# Fitting a minibinder to ATP synthase subunit delta

How does a small helical protein cover a patch of aromatic and aliphatic side chains while also accommodating the charged and polar groups around them? That is the problem posed by this site on ATP synthase subunit delta from unclassified Candidatus Saccharibacteria.

The target sequence, possibly a single domain of the protein: MAPEPETAKPAKTAMKLPVLVSSPVDVGRLVRELQVIDESMLQLKLRKGTAAVRLPKTSQLMDQTAQLNKLNLLHVADRKQLQTFLETVVAKAPVLHISFSADPSVPFIEKLITWLRREIHPQILLTIGLQPNTGAGCMVRSTNHYFDFTLRKKFADNHQLLLDKLAPKAGKT

The starting minibinder, 65 residues long: DSYFSAEEIKEEIKELAAEYKEVSKEIEEEPSEELEEIKAALLVALFPFAEASGMPIEELKKLIQ

The two are predicted to dock like this:
């Protein structure tokens, strides 16, 4: 259940990804589906010159994307707007590859991606893996960095923990 | 790994949250792609620890504000 009311007013100029569209695979599905919709609508228009009154069957991902962005996919302009947005996401969206120590629930992933898109980047995408036997926590790979936040890693680095407790902090804490 | 109590995990959360806030302050002073990646990774790490310790997400939000 979304906590914000329907009348919440973010900046209106930016299109958004619904939380269901969480991974690069999901974005790829939207791109391919939009192409199929465009071809279907063109074929119907060419036949007898009649504008289609009904879309072909659309996926849940496409429905939520269109609904979130208030798009009517019967309209060419709205499909072009969506195509441009999705191309930008494919080209520029940051991707985090996360390996959890335990299988995360769907509600957990939805909360995580909501926070990441609010705090870090509005179009951030996730690729989720599972690495059991690493203890609690996760491992994160971004474009330039790899981070191991598992508790197993922390205990392997006992000298680092000891140094942090013994040394005064430079500058701030 | 089952050696960690909820209290030990909550202490780890507090350490990561403090680092998250410090990195956020550093970004405000000098924006950096490297620091943004670190900030994202810290935010991701906080979630599984909060789940493992039973900390509500609303409490986690307060720690990183």
């Amino acid at each position: 259940m979304a906590p914000e009311p329907e009348t919440a007013k973010p900046a209106k100029t930016a299109m958004k990804l619904p939380v269901l569209v969480s991974s690069p695979v999901d974005v790829g599905r939207l791109v391919r589906e939009l192409q199929v919709i465009d071809e279907s609508m063109l074929q119907l228009k060419l036949r007898k010159g009649t504008a289609a009154v009904r879309l072909p069957k659309t996926s849940q991902l496409m429905d939520q994307t269109a609904q979130l962005n208030k798009l009517n996919l019967l309209h060419v302009a709205d499909r072009k707007q969506l195509q441009t947005f999705l191309e930008t996401v494919v080209a520029k969206a940051p991707v985090l590859h996360i390996s959890f120590s335990a299988d995360p629930s769907v509600p957990f992933i939805e909360k995580l991606i909501t926070w990441l898109r609010r705090e870090i980047h509005p179009q951030i995408l996730l690729t989720i893996g599972l690495q059991p036997n690493t203890g609690a926590g996760c491992m994160v790979r971004s474009t330039n960095h790899y981070f191991d936040f598992t508790l197993r890693k922390k205990f392997a680095d006992n000298h680092q923990l000891l140094l942090d407790k013994l040394a005064p902090k430079a500058g701030k804490t | 790994d089952s050696y960690f109590s909820a209290e030990e995990i909550k202490e780890e959360i507090k350490e990561l949250a403090a680092e998250y806030k410090e990195v956020s302050k550093e970004i405000e002073e000098e924006p950096s792609e490297e620091l943004e990646e670190i900030k994202a990774a810290l935010l991701v790490a906080l979630f599984p620890f909060a789940e493992a310790s039973g900390m509500p997400i609303e409490e986690l939000k307060k720690l990183i504000q």

Every structure and every effect on binding here is a computational prediction, not a measurement. Each mutant makes one substitution in the incumbent, the best binder design so far, and is compared with it.

## E33H

Binder Glu33, in helix 2, only grazes target Asn144. Does E33H weaken the interaction?

No, the predicted interaction is essentially unaffected, and the incumbent stays. Histidine grazes the same residue, which suggests that neither side chain contributes much.

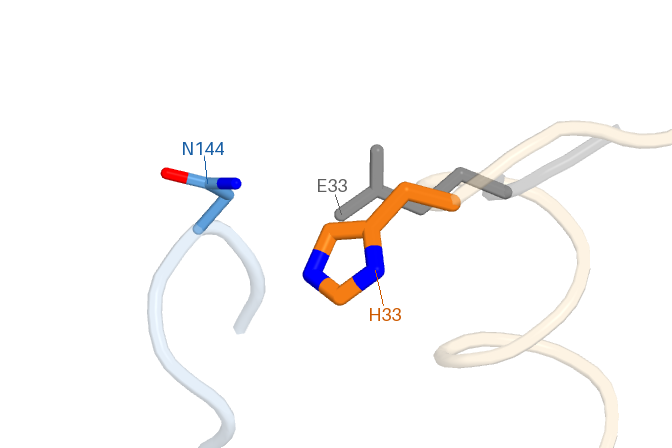
E33H beside target Asn144, with the old side chain in gray, the new one in orange and target residues in blue. Dashes in these pictures mark polar contacts in a single prediction; the text counts only contacts that most of the models share.

## A45I

Binder Ala45, in helix 2, rests against target Phe149. Judge the A45I mutant: does binding drop?

Yes, predicted binding drops sharply, so alanine stays. The mutant cannot be placed reliably on the target, leaving its contacts unknown. A plausible inference is that branched isoleucine needs more room than this position offers.

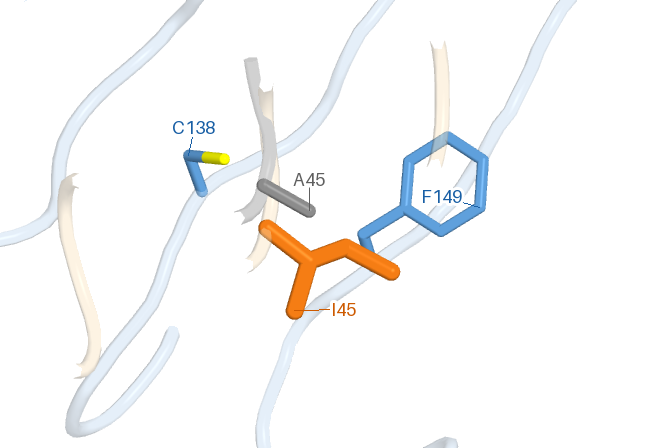
A45I with target Cys138 and Phe149.

## A40F

Binder Ala40, also in helix 2, lies against target Ile120. How does A40F stack up against the incumbent?

It falls behind on predicted binding and is set aside. No dependable bound arrangement emerges, but an aromatic ring may be too large for a space that suits a methyl group.

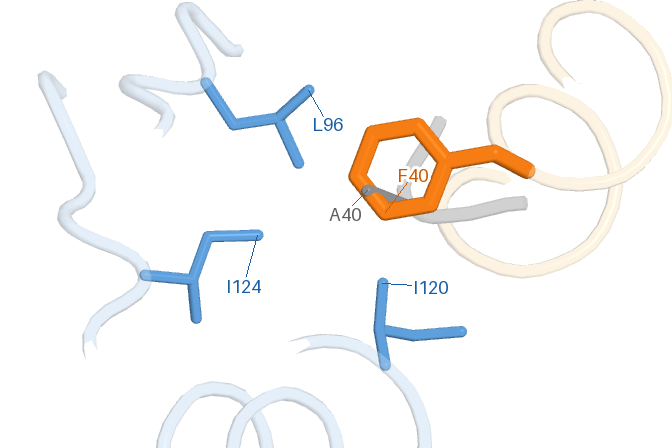
A40F with target Leu96, Ile120 and Ile124.

## P48T

Binder Pro48, in helix 2, touches target Phe100, Phe108, Gly137 and Cys138. What should P48T do to target engagement?

Engagement is predicted to be much stronger, and this mutant becomes the incumbent. Thr48 keeps those neighbours except Phe108. Elsewhere, binder Leu60 leaves target Trp115, and binder Lys61 no longer sits near the like charge of target Arg118. Threonine restores the backbone NH that proline lacks, so a more regular helix may underlie the gain, perhaps helped by reduced repulsion.

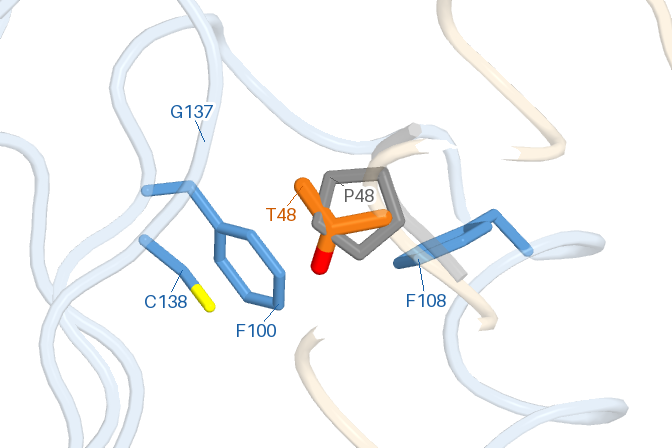
P48T with target Phe100, Phe108, Gly137 and Cys138.

## I38A

Binder Ile38, in helix 2, leans on target Phe147. Is binding diminished in the I38A mutant?

No, predicted binding is undiminished, though no better, and isoleucine stays. Alanine still reaches Phe147, so the extra bulk seems dispensable. Binder Glu33 also gains a hydrogen bond to target Asn144, while binder Phe4 loses target Phe155.

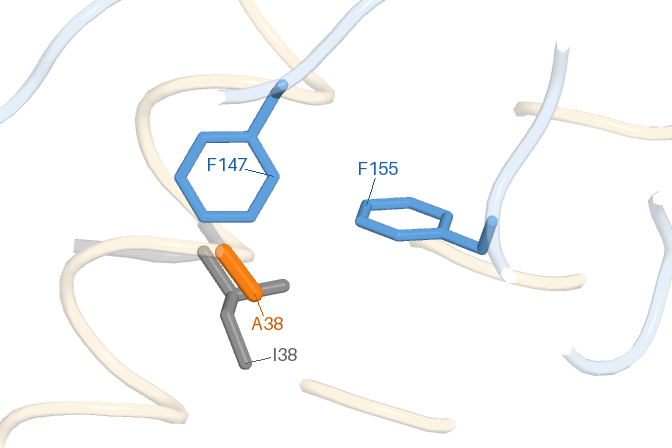
I38A with target Phe147 and Phe155.

## S2P

Ser2, in the binder's opening loop, brushes target Gly135. Does S2P weaken the interaction?

No, the modelled interaction is about the same, and the incumbent stands. Proline finds no lasting partner. Binder Glu19 gains a hydrogen bond to target His159, while binder Phe4 loses target Phe155 and binder Glu15 loses its salt bridge to target Lys154. These changes may be minor or may cancel.

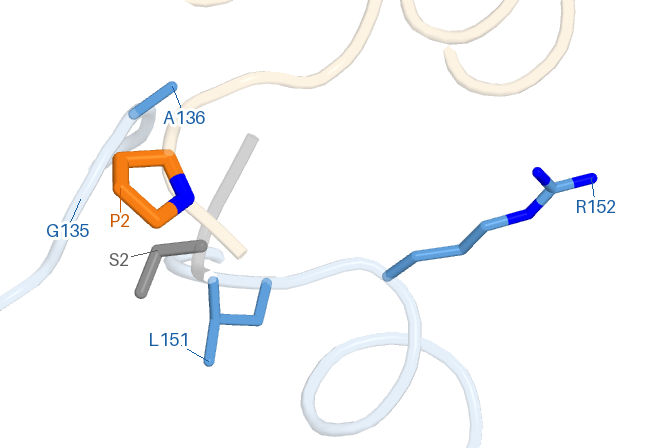
S2P with target Gly135, Ala136, Leu151 and Arg152.

## E15D

In the incumbent, Glu15 of helix 1 forms a salt bridge with target Lys154. Does binding drop with E15D?

No, predicted binding holds steady, and glutamate stays. Aspartate keeps the charge but makes no persistent target contact, presumably because it is shorter. The bridge appears to be worth little.

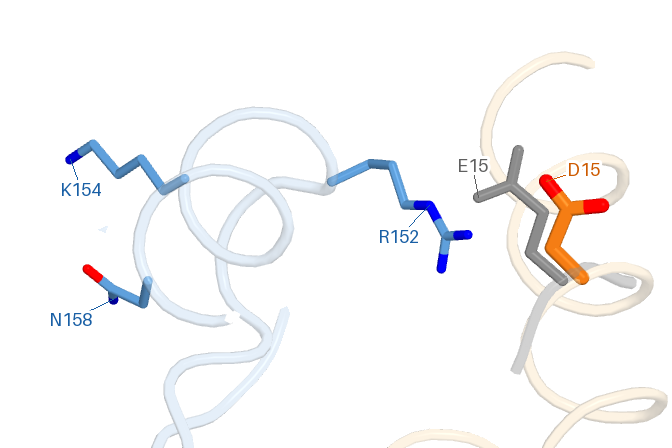
E15D with target Arg152, Lys154 and Asn158.

## E15V

E15V removes the charge that pairs binder Glu15 with target Lys154. How does this mutant compare with the incumbent?

It is roughly level in computed binding and is not adopted. Valine has no stable target contact. Ion pairs exposed to water often yield little net energy, which could explain the indifference.

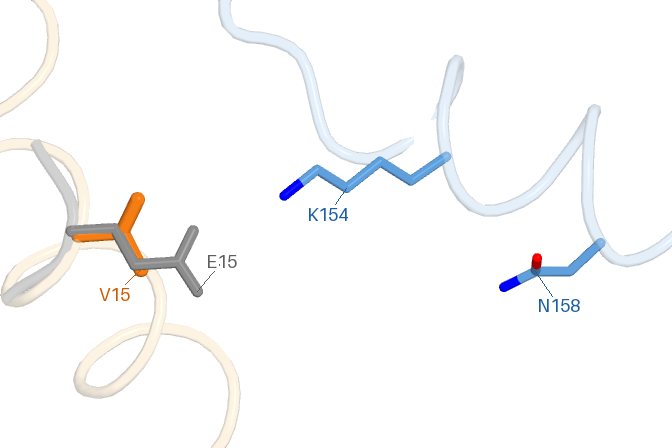
E15V with target Lys154 and Asn158.

## E34R

Binder Glu34, early in helix 2, lies against target His145. What consequence would you expect from E34R?

Predicted engagement is far weaker, and glutamate is retained. Arginine still touches His145, so the contacts do not explain the loss. Reversing the charge may upset the local electrostatics or the helix itself, since acidic residues generally suit a helix's amino end.

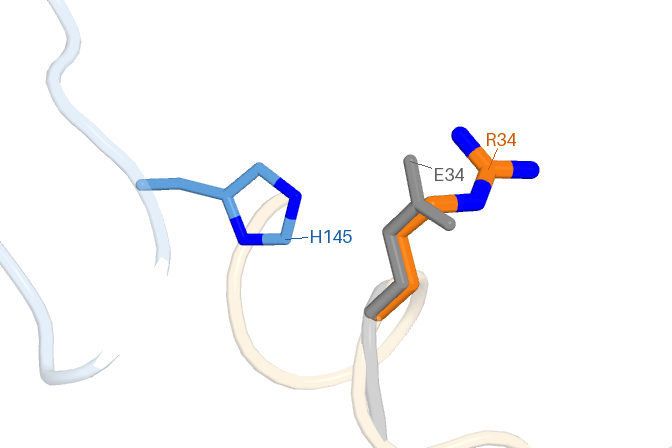
E34R with target His145.

## E51V

Binder Glu51, late in helix 2, meets target Phe108. Is binding diminished in the E51V mutant?

Yes, predicted binding is diminished, and the incumbent stays. Valine still meets Phe108, binder Leu60 regains target Trp115, and binder Glu15 loses its bridge to target Lys154. That bridge has looked dispensable, so valine's poor helix propensity or the missing charge is a likelier cause.

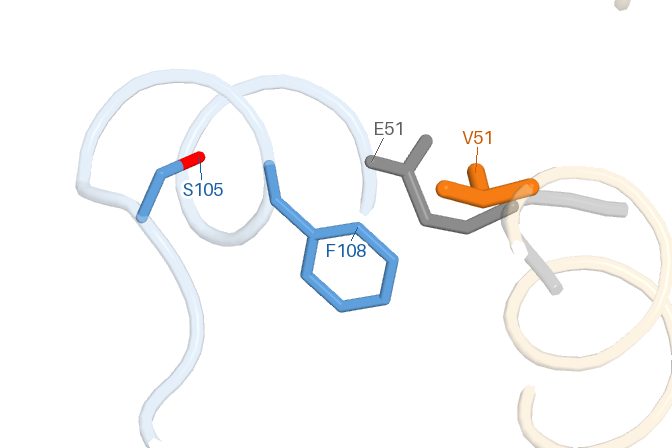
E51V with target Ser105 and Phe108.

## A45K

A45K puts a long, charged side chain where binder Ala45 touches target Phe149. Does it weaken the interaction?

Yes, the predicted interaction weakens greatly, and alanine stays. Lysine makes no sustained target contact, and the binder shifts. Its Phe4, Glu15 and Leu16 lose target Leu151, Lys154 and Phe149, respectively. Since isoleucine also fares badly here, limited space is the likely common cause, with charge burial a possible extra cost.

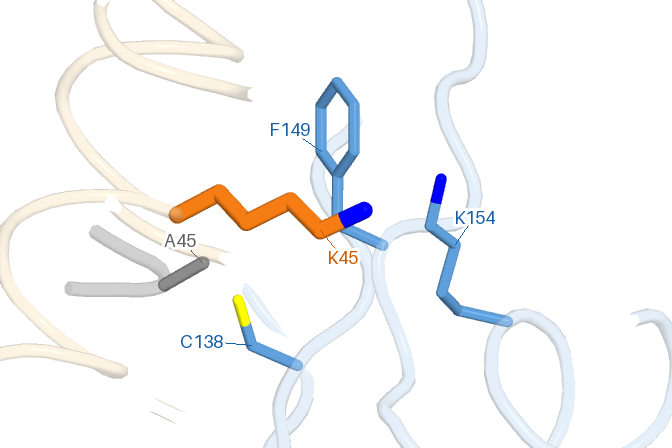
A45K with target Cys138, Phe149 and Lys154.

## F47L

Binder Phe47, in helix 2, sits among target Phe108, Lys111, Leu112 and Trp115. Judge F47L: does binding drop?

No, predicted binding climbs, and F47L joins P48T in the incumbent. Leucine keeps the hydrophobic partners but gives up target Lys111, which now forms a salt bridge with binder Glu51. The smaller side chain may fit more comfortably, leave the lysine free to pair, or both.

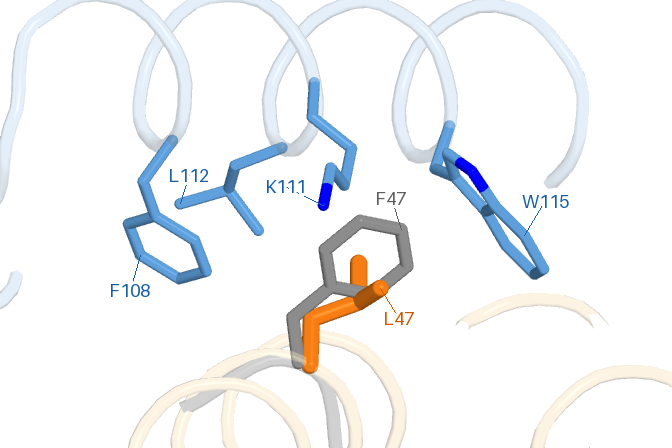
F47L with target Phe108, Lys111, Leu112 and Trp115.

## I57M

Binder Ile57, in helix 3, contacts target Trp115. Where does I57M stand against the incumbent?

Predicted binding is roughly level, so isoleucine remains. Methionine touches target Lys111 as well as Trp115, and binder Glu34 gains a hydrogen bond to target His145. The cost of ordering a flexible side chain may offset these additions.

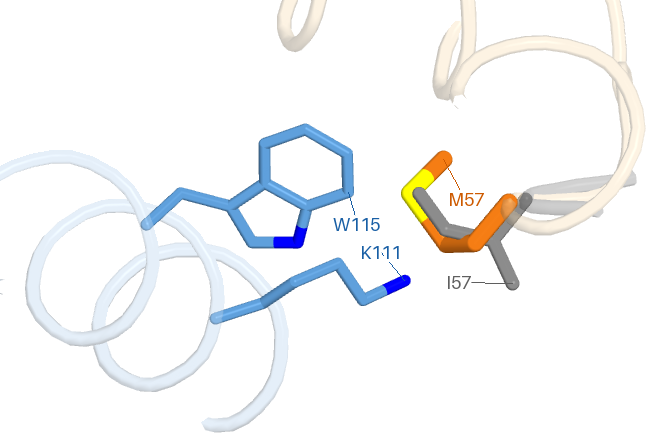
I57M with target Lys111 and Trp115.

## Y20I

Binder Tyr20, in helix 1, makes only glancing contact with target Glu119. What would you predict for Y20I?

Engagement is probably weaker, by the prediction, and tyrosine stays. Isoleucine has no consistent target contact. Binder Leu60 returns to target Trp115, and binder Lys61 again approaches target Arg118. Tyrosine may help position the binder's own helices, with its loss bringing those like charges together.

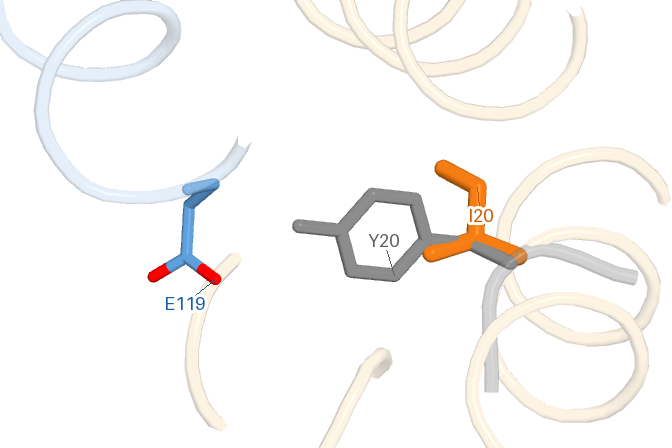
Y20I with target Glu119.

## E15I

E15I replaces binder Glu15, the partner of target Lys154, with a branched hydrocarbon side chain. Is binding diminished?

No, computed binding is undiminished, and with no gain the incumbent stands. Like aspartate and valine, isoleucine fails to hold a target contact, reinforcing the inference that this salt bridge is optional.

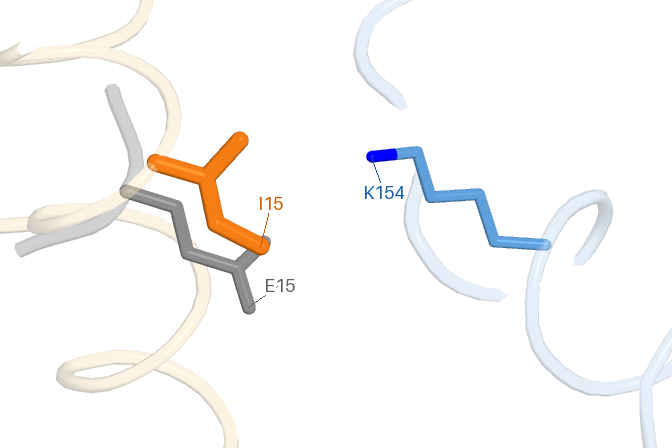
E15I with target Lys154.

## A41S

Binder Ala41, in helix 2, nestles among target Val140, Phe147 and Phe149. Does A41S weaken the interaction?

No, the predicted interaction is essentially unchanged, and alanine is kept. Serine touches the same residues, apparently small enough to fit despite its hydroxyl.

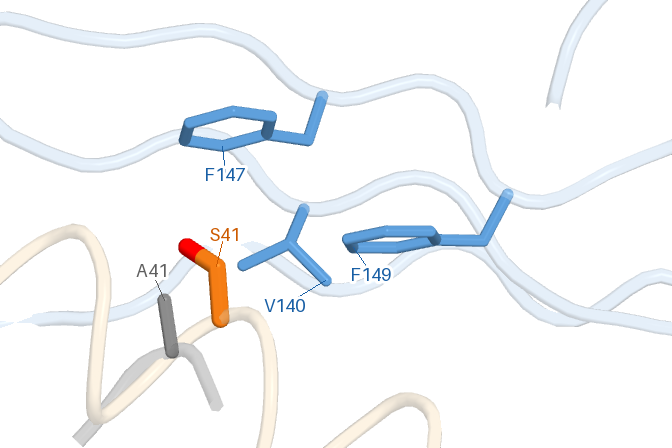
A41S with target Val140, Phe147 and Phe149.

## Which design comes out best?

The best design carries P48T and F47L and is predicted to bind far better than the starting one, with a confidently modelled interface.

Its sequence: DSYFSAEEIKEEIKELAAEYKEVSKEIEEEPSEELEEIKAALLVALLTFAEASGMPIEELKKLIQ

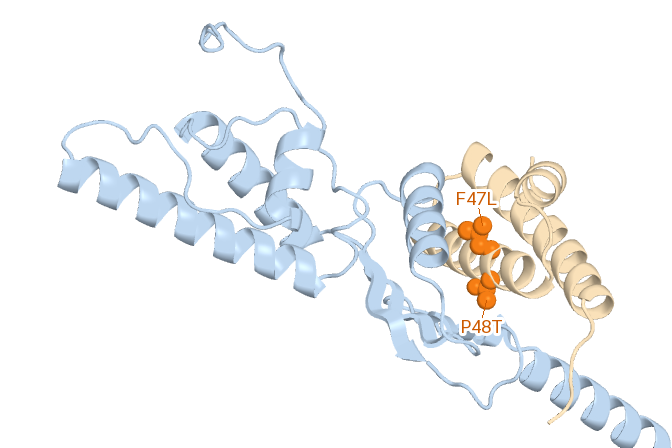
The whole final complex, with the target in pale blue, the binder in pale orange and the substituted Leu47 and Thr48 side chains as orange spheres.

## What does this target want from a binder?

The predictions favor an interface carried by the hydrophobic face of binder helix 2. Binder Leu43, Val44 and Leu47 cover the target helix bearing Leu112, Trp115 and Leu116, while binder Ala41, Leu42, Ala45 and Phe49 gather around target Phe149. Binder Glu37 adds hydrogen bonds to target Ser142 and Asn144, and helix 3 helps cover target Trp115. Several of these roles rest on modelled contacts alone, untested by substitution.

On the binder, the favored side chains are small at 40 and 45, alanine or serine at 41, leucine over phenylalanine at 47, and threonine over proline at 48. The predictions also favor keeping Glu34, Glu51 and Tyr20, although the tyrosine hardly reaches the target. Positions 2, 15, 33, 38 and 57 tolerate the substitutions tried.

The changes to avoid are bulk at 40 or 45, arginine at 34, valine at 51 and isoleucine at 20. Even on this greasy site, predicted binding seems to depend more on how well the central helix fits than on added hydrophobic bulk.